A helical minibinder on the flank of an ESX-1 secretion-associated protein

The side of a helical protein poses a problem of fit. Leucines, isoleucines and valines lie among small and polar residues, and a partner has to cover the greasy patches while compensating any polar group it takes away from water. The target here, an ESX-1 secretion-associated protein from Actinomycetota, offers such a surface to a 73-residue minibinder with two helices. A structure prediction model supplies every structure and outcome below, so the effects on binding are plausible estimates that have not been measured.

Target sequence: MWATDAVSVPTDGTVPGLGGYPHGDPEAIRAVAAQLRRIAGTLAGVPRPRLDGWESAAAVRTRAQLGSAADQAGRSDDDLRTCATSLDHAADALHADQQTWLAAERRMLDSGKVT

Starting binder: MSSYLELFRTLSSPFSGYRKKRKATRGSPGTSDYTVAILDKADKILTKPVDPLLKLARILEAEPAEEERKKAA

Predicted structure:
């Protein structure tokens, strides 16, 4: 038989077979995912350098370095979007676990049985 | 020319917002190890392109291009 004193408070109790409440904020996780997608879009749009009318050896070198950084930014797009998708999935799983826990707690309280 | 300065400005704001949200979420009690690993991976990915872009943007901003070496005279 499993019983807890914190059943009246969802964040403190345990539910037999499920354990303690799965803490966390799915909406906060989704907000991070949204920001990652926004940043990914910005990085995908990094312009490739072009001549601005002046061409020195230093300008050529700086342009090459900027082009390399822009290419790296473009390659980060897929990885960042994959991270964002993984975060959304993590938020969905957390939300589902929280709902399952709350439903089980309600059933336990409604039944009046603690065994 | 100024498109790179606009890029820096456009990137800076959403990057700052992301870092705030990431820090809050990563430090929240009950955040899973899986979620933390994703957040840490994303931060490493962002650091790679952002550092060189910011460095180059500072060079382009500080360059007195039409006055090489100040005055050359």
């Amino acid at each position: 038989m499993w019983a807890t004193d914190a059943v009246s408070v969802p964040t403190d109790g345990t539910v037999p077979g499920l354990g303690g409440y799965p803490h966390g904020d799915p909406e906060a996780i989704r907000a991070v995912a949204a920001q990652l997608r926004r940043i990914a879009g910005t990085l995908a749009g990094v312009p490739r350098p072009r001549l601005d009318g002046w061409e020195s050896a230093a300008a050529v070198r700086t342009r090459a370095q900027l082009g390399s950084a822009a290419d790296q930014a473009g390659r980060s797009d897929d990885d960042l979007r994959t991270c964002a998708t993984s975060l959304d999935h993590a938020a969905d799983a957390l939300h589902a676990d929280q709902q399952t826990w709350l439903a089980a707690e309600r059933r336990m309280l409604d039944s009046g049985k603690v065994t | 020319m100024s498109s790179y300065l606009e890029l820096f400005r456009t990137l800076s704001s959403p990057f700052s917002g992301y870092r705030k949200k990431r820090k809050a979420t990563r430090g929240s009690p009950g955040t899973s190890d899986y979620t933390v690993a994703i957040l840490d991976k994303a931060d490493k990915i962002l650091t790679k392109p952002v550092d060189p872009l910011l460095k180059l943007a500072r060079i382009l901003e500080a360059e007195p291009a039409e006055e090489e070496r100040k005055k050359a005279a």

The binder's first helix runs along target residues from A31 to P47, and its second follows the stretch from T62 to A90 while also reaching L36 and I39. Each step makes several swaps in the parent, the best design up to that point. Swaps always refer to the binder.

The first step combines Y4W, F15W, L39Y and L56P. Y4 hydrogen-bonds to the backbone of target P47, F15 grazes target I39, L39 rests on target V32 and L87, and L56 on target Q65 and L66. The model suggests that the swaps lower affinity, and the parent stays. W4 loses the hydrogen bond, and P56 keeps only target L66. Proline lacks the backbone NH that a helix needs, making it a plausible, though unisolated, culprit.

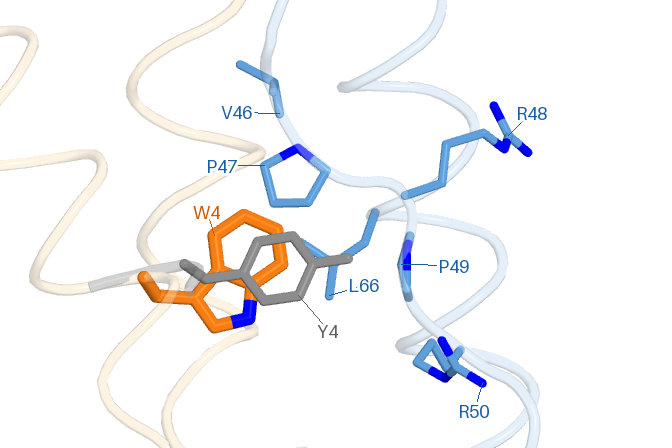
Y4W near target P47, P49 and L66, with the old side chain gray, the new one orange and target residues blue. The close-ups each come from a single predicted structure, whose polar contacts are dashed; only those that persist from model to model count as bonds in the text.

Next come I38S, K48Y, L53R and L56S. I38 covers target C83, S86 and L87, K48 brushes target Q72, and the leucines lie over target V46, Q65, L66 and A69. This variant is predicted to bind far worse and is dropped. The model cannot place it reliably, so its contacts are unknown. Turning three nonpolar contact residues polar at once probably undermines the second helix's binding face.

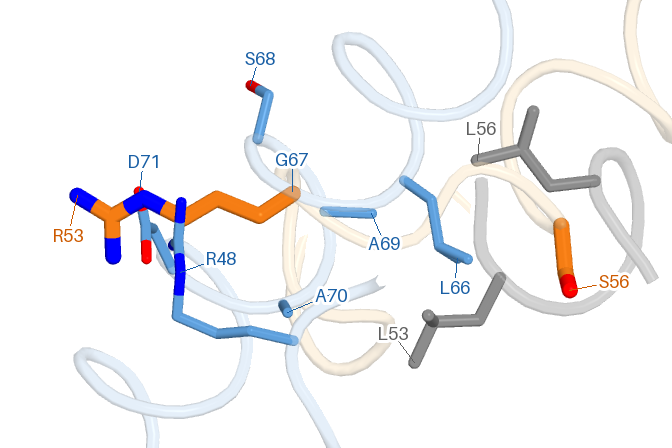
L56S and L53R near target L66 and A69, with the variant laid onto the earlier design's pose.

The following step pairs P14G with T25V. P14 leans on target R38, while T25 only skims target A28, I29 and V32. With these swaps the binder is expected to bind more readily, and it becomes the parent. The G14 backbone hydrogen-bonds to target Q35, and V25 settles against target A28 and I29. Removing proline may let the helix sit better, and trading a hydroxyl for a methyl suits a nonpolar patch; either could be responsible.

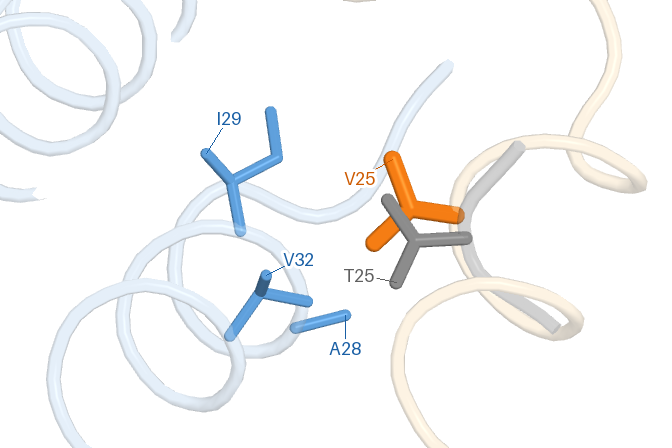
T25V beside target A28, I29 and V32.

S3D, L60I and E67V follow. Of the old residues, only L60 has a steady contact, with target L66. Relative to the parent, the variant probably binds about the same in the model, and it is not kept. I60 adds target T62 and V67 reaches target W54, but these outlying contacts seem to count for little.

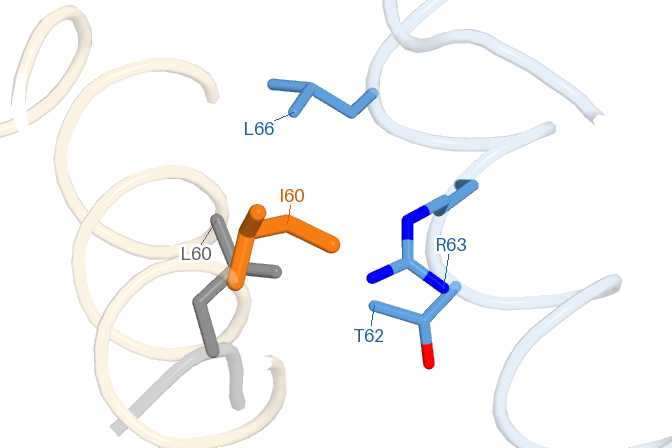
L60I beside target T62 and L66.

In the step with K41N, K48P and L60A, K41 starts against target C83, the K48 backbone bonded to target Q72, and L60 on target L66. The model leaves affinity roughly where it was, so the parent stands. All three contacts fade or vanish, which suggests that none is essential.

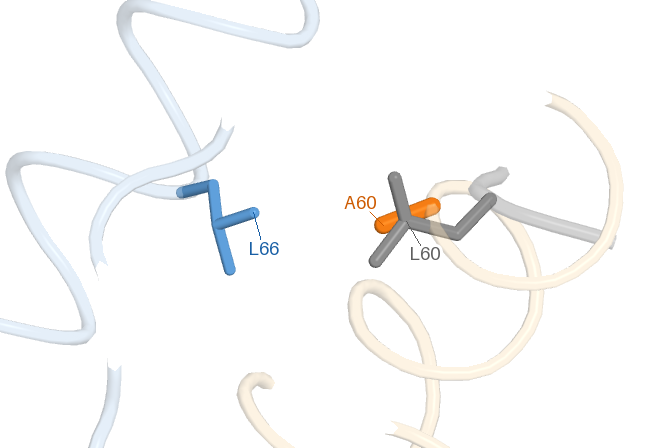
L60A near target L66, with the old binder laid onto the new pose.

S3P, K48R and E63L come next. S3 and E63 have no lasting partner, and K48 has its backbone bond to target Q72. For this variant the computed interface binds better, and all three swaps carry forward. R48 forms a salt bridge with target D79, and L63 meets target L51, while P3 stays clear. The long-reaching guanidinium and the added nonpolar contact are both reasonable explanations.

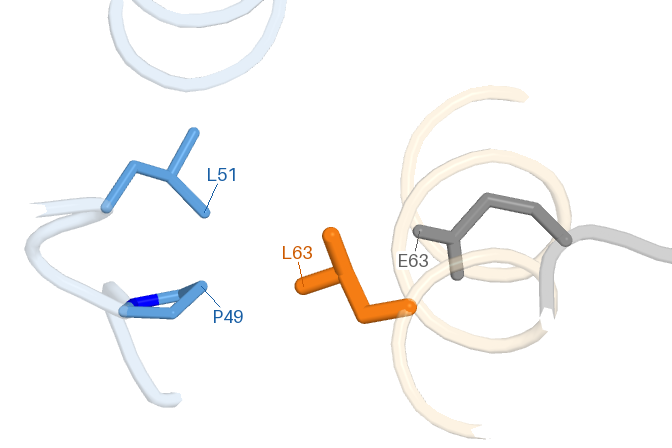
E63L near target P49 and L51, with the old binder laid onto the new pose.

The second helix then receives T35I, L46I, P49E and P52T. T35 skims target I29, L87 and A90, and L46 covers target I39 and L80. P49 lies on target L43 and S76, and P52 on target A69 and Q72. So altered, the binder is predicted to bind more readily and becomes the parent. I35 presses on target L87 and A90, and I46 keeps the leucine's partners. E49 hydrogen-bonds to target Q72 and S76, and T52 to target Q72. The gain may come from replacing two helix prolines with residues that satisfy polar neighbors, though the isoleucines could contribute.

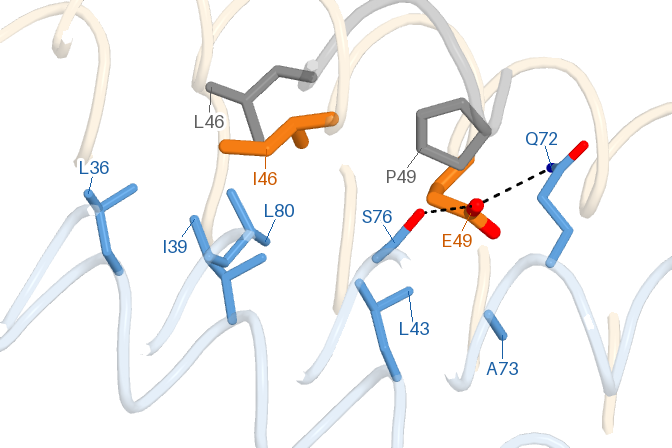
P49E and L46I among target I39, L43, Q72, S76 and L80.

L7I is tried with I59E. L7 rests on target V46, and I59 grazes target T62 and Q65. Predicted binding is much like the parent's, and neither swap is retained. I7 still covers target V46, and E59 remains at the margin, where a charge can presumably stay in water.

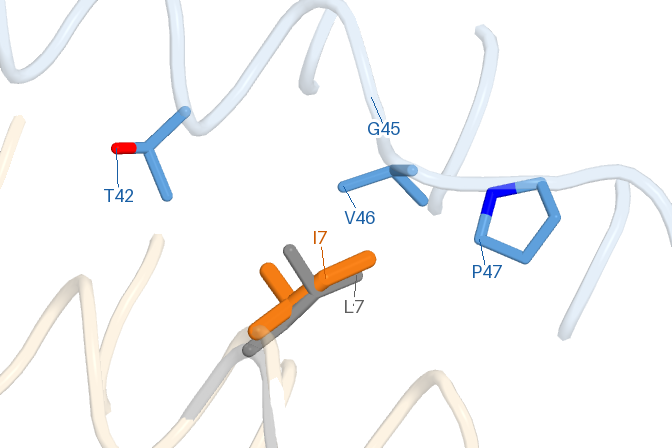
L7I near target T42, V46 and P47.

Another step joins L11N, V25I and I38L. L11 spans target I39, T42 and L43, V25 meets target A28 and I29, and I38 covers target C83, S86 and L87. The model points to lower affinity, and the parent remains. N11 hydrogen-bonds to target T42 but leaves the other two, L38 loses target C83, and I25 gains target V32. An amide beside nonpolar residues may be costly to desolvate, or leucine may fit position 38 less well.

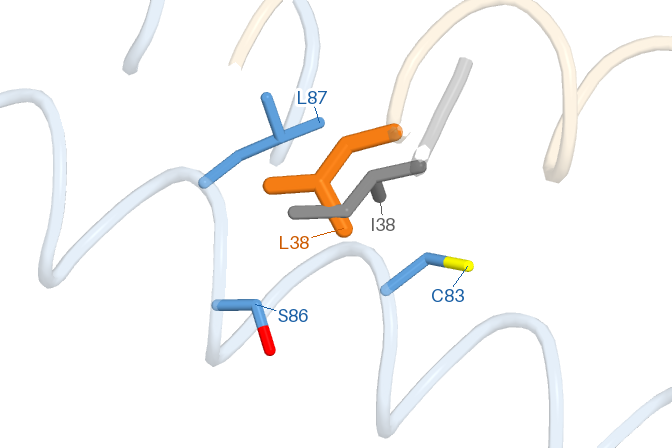
I38L against target C83, S86 and L87.

L11A is then paired with L63M. L11 has the same three partners, and L63 now lies on target W54, A58 and T62. The variant's modelled interface binds about as well, leaving the parent in place. A11 hardly reaches target T42, which binder L7 now touches, and M63 contacts target L51 and T62. Since alanine is tolerated here, lost bulk alone is unlikely to explain the result with N11.

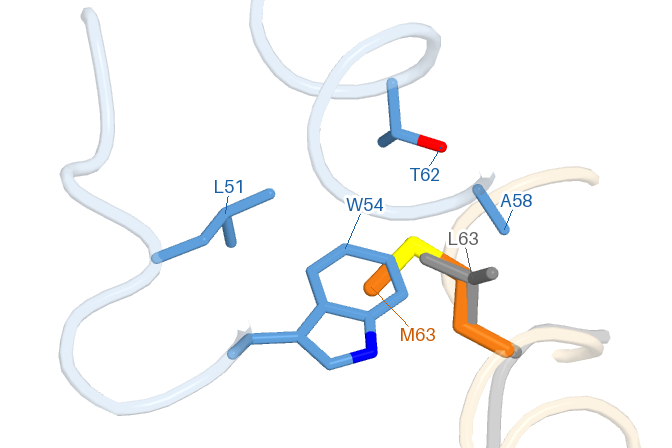
L63M among target L51, W54, A58 and T62.

G17R and E67R replace residues that just brush target Q35 and S56, respectively. The binder is expected to bind much as before, and the swaps are set aside. Neither arginine finds a firm partner, so both probably remain solvated.

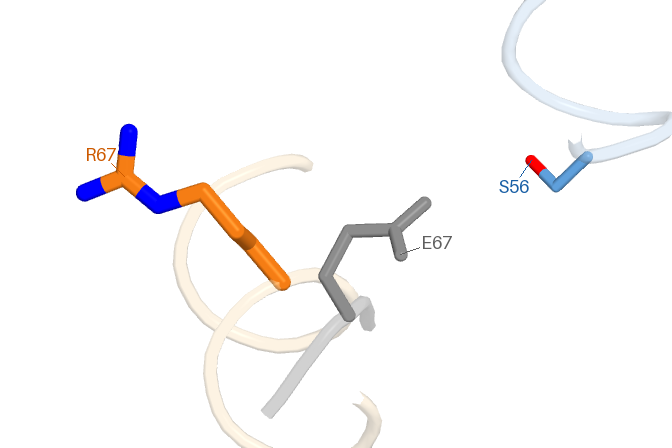
E67R near target S56.

L7V and G30A alter the contact with target V46 and a loop residue that skims target H23. Against the parent, the prediction is for similar binding, and nothing carries forward. V7 holds target V46, and A30 rests on target H23. A smaller aliphatic side chain appears sufficient at position 7.

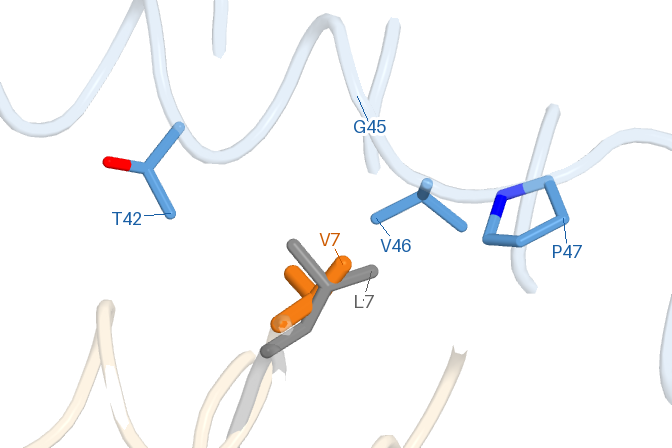
L7V near target T42, V46 and P47.

L7Q, G14F, L39W and I59S arrive together. L7 sits on target V46, G14 bonds to target Q35, L39 meets target L87, and I59 grazes target T62 and Q65. The model suggests weaker affinity, so the parent is kept. Q7 leaves target V46 for a hydrogen bond to the target T42 backbone, and S59 bonds to target Q65. F14 spreads over target R38, I39 and T42, while W39 gains no partner. The new bonds may not repay desolvation, or the rings may crowd the helices.

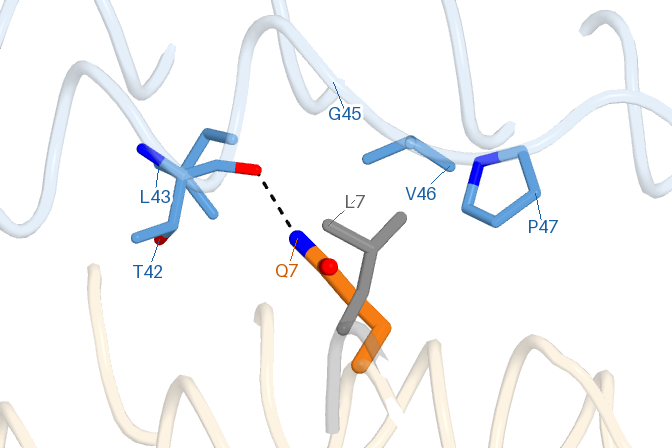
L7Q near target T42, L43 and V46.

F15A, K41Q and R48K follow. F15 grazes target I39, K41 lies on target C83, and R48 now rests on target Q72 and hydrogen-bonds to target S76. The variant is computed to bind about equally and is not adopted. Q41 and K48 preserve the packing, but the bond to target S76 goes, so it seems dispensable.

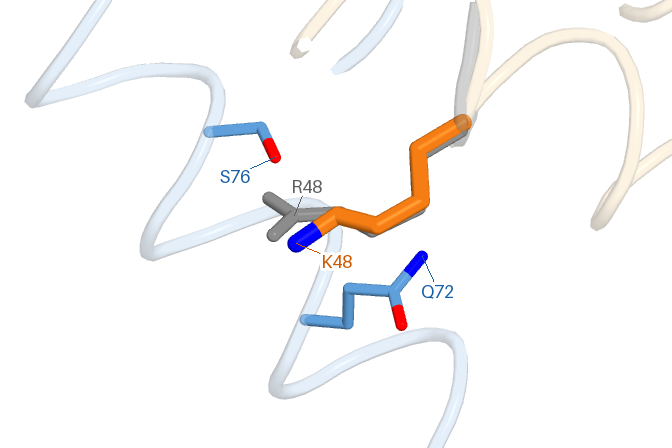
R48K beside target Q72 and S76.

Y4Q is combined with P29G. Y4 bonds to the target P47 backbone and touches target L66, while P29 skims target H23 and G24. The binder is predicted to bind about as readily, and the parent holds. Q4 retains only a glancing contact with target P47. Losing the tyrosine's bond is therefore a poor explanation for the first step's outcome.

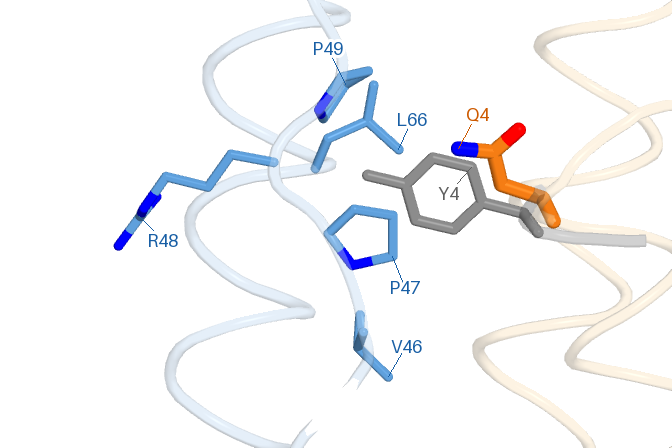
Y4Q near target P47 and L66.

G14A, L53M and K70H change the residue bonded to target Q35 and two that brush target V46 and S56. Relative to the parent, modelled binding is about the same, and the swaps are left out. A14 keeps the backbone bond and adds target I39, and M53 rests on target V46. Position 14 seems to have room for a methyl.

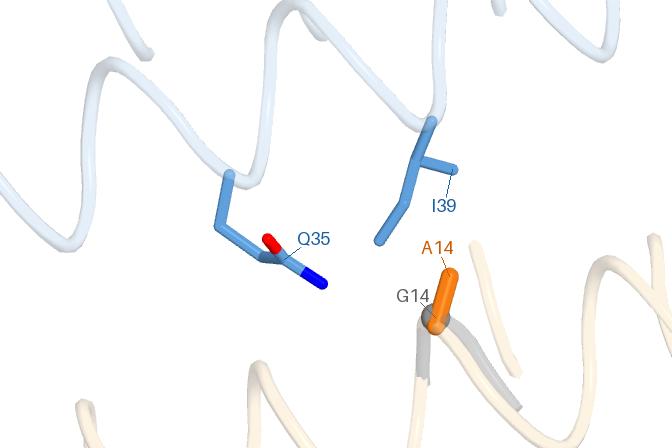
G14A beside target Q35 and I39.

The best design overall carries S3P, P14G, T25V, T35I, L46I, K48R, P49E, P52T and E63L. It is predicted to bind far better than the start, with a confidently modelled interface.

Final binder: MSPYLELFRTLSSGFSGYRKKRKAVRGSPGTSDYIVAILDKADKIITREVDTLLKLARILEALPAEEERKKAA

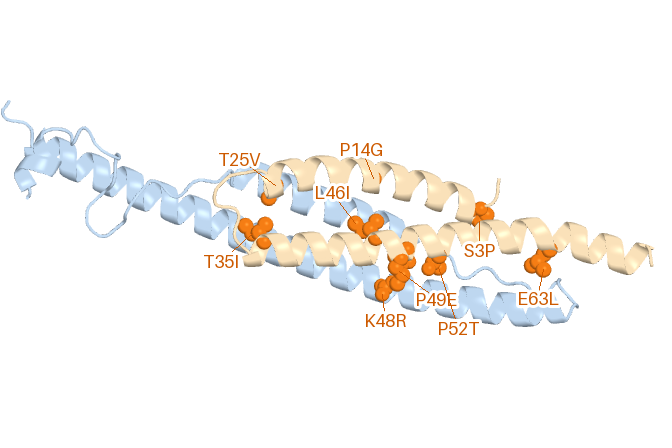
The final complex, with the target pale blue, the binder pale orange and side chains that differ from the start as orange spheres.

The predictions favor a long nonpolar face with polar groups placed opposite specific partners. Binder V25 covers target A28 and I29, and I35, I38 and L39 gather around target L87. Binder I45 and I46 cover target L80, L56 meets target L66, and L63 lies near target W54. Binder Y18 and A42, never varied, rest on target L36. On the polar side, the favored design sets E49 and T52 against target Q72 and S76, with a small residue at position 14 whose backbone bonds to target Q35.

Aliphatic side chains of differing size are tolerated at binder positions 7 and 11, and positions 4, 15, 17, 41, 60 and 67 look permissive. The predictions counsel against amides at 7 and 11, large rings at 14 and 39, proline at 56, and making 38, 53 and 56 polar together. Each warning comes from combined swaps, so it marks a suspect and leaves the individual cause unproven.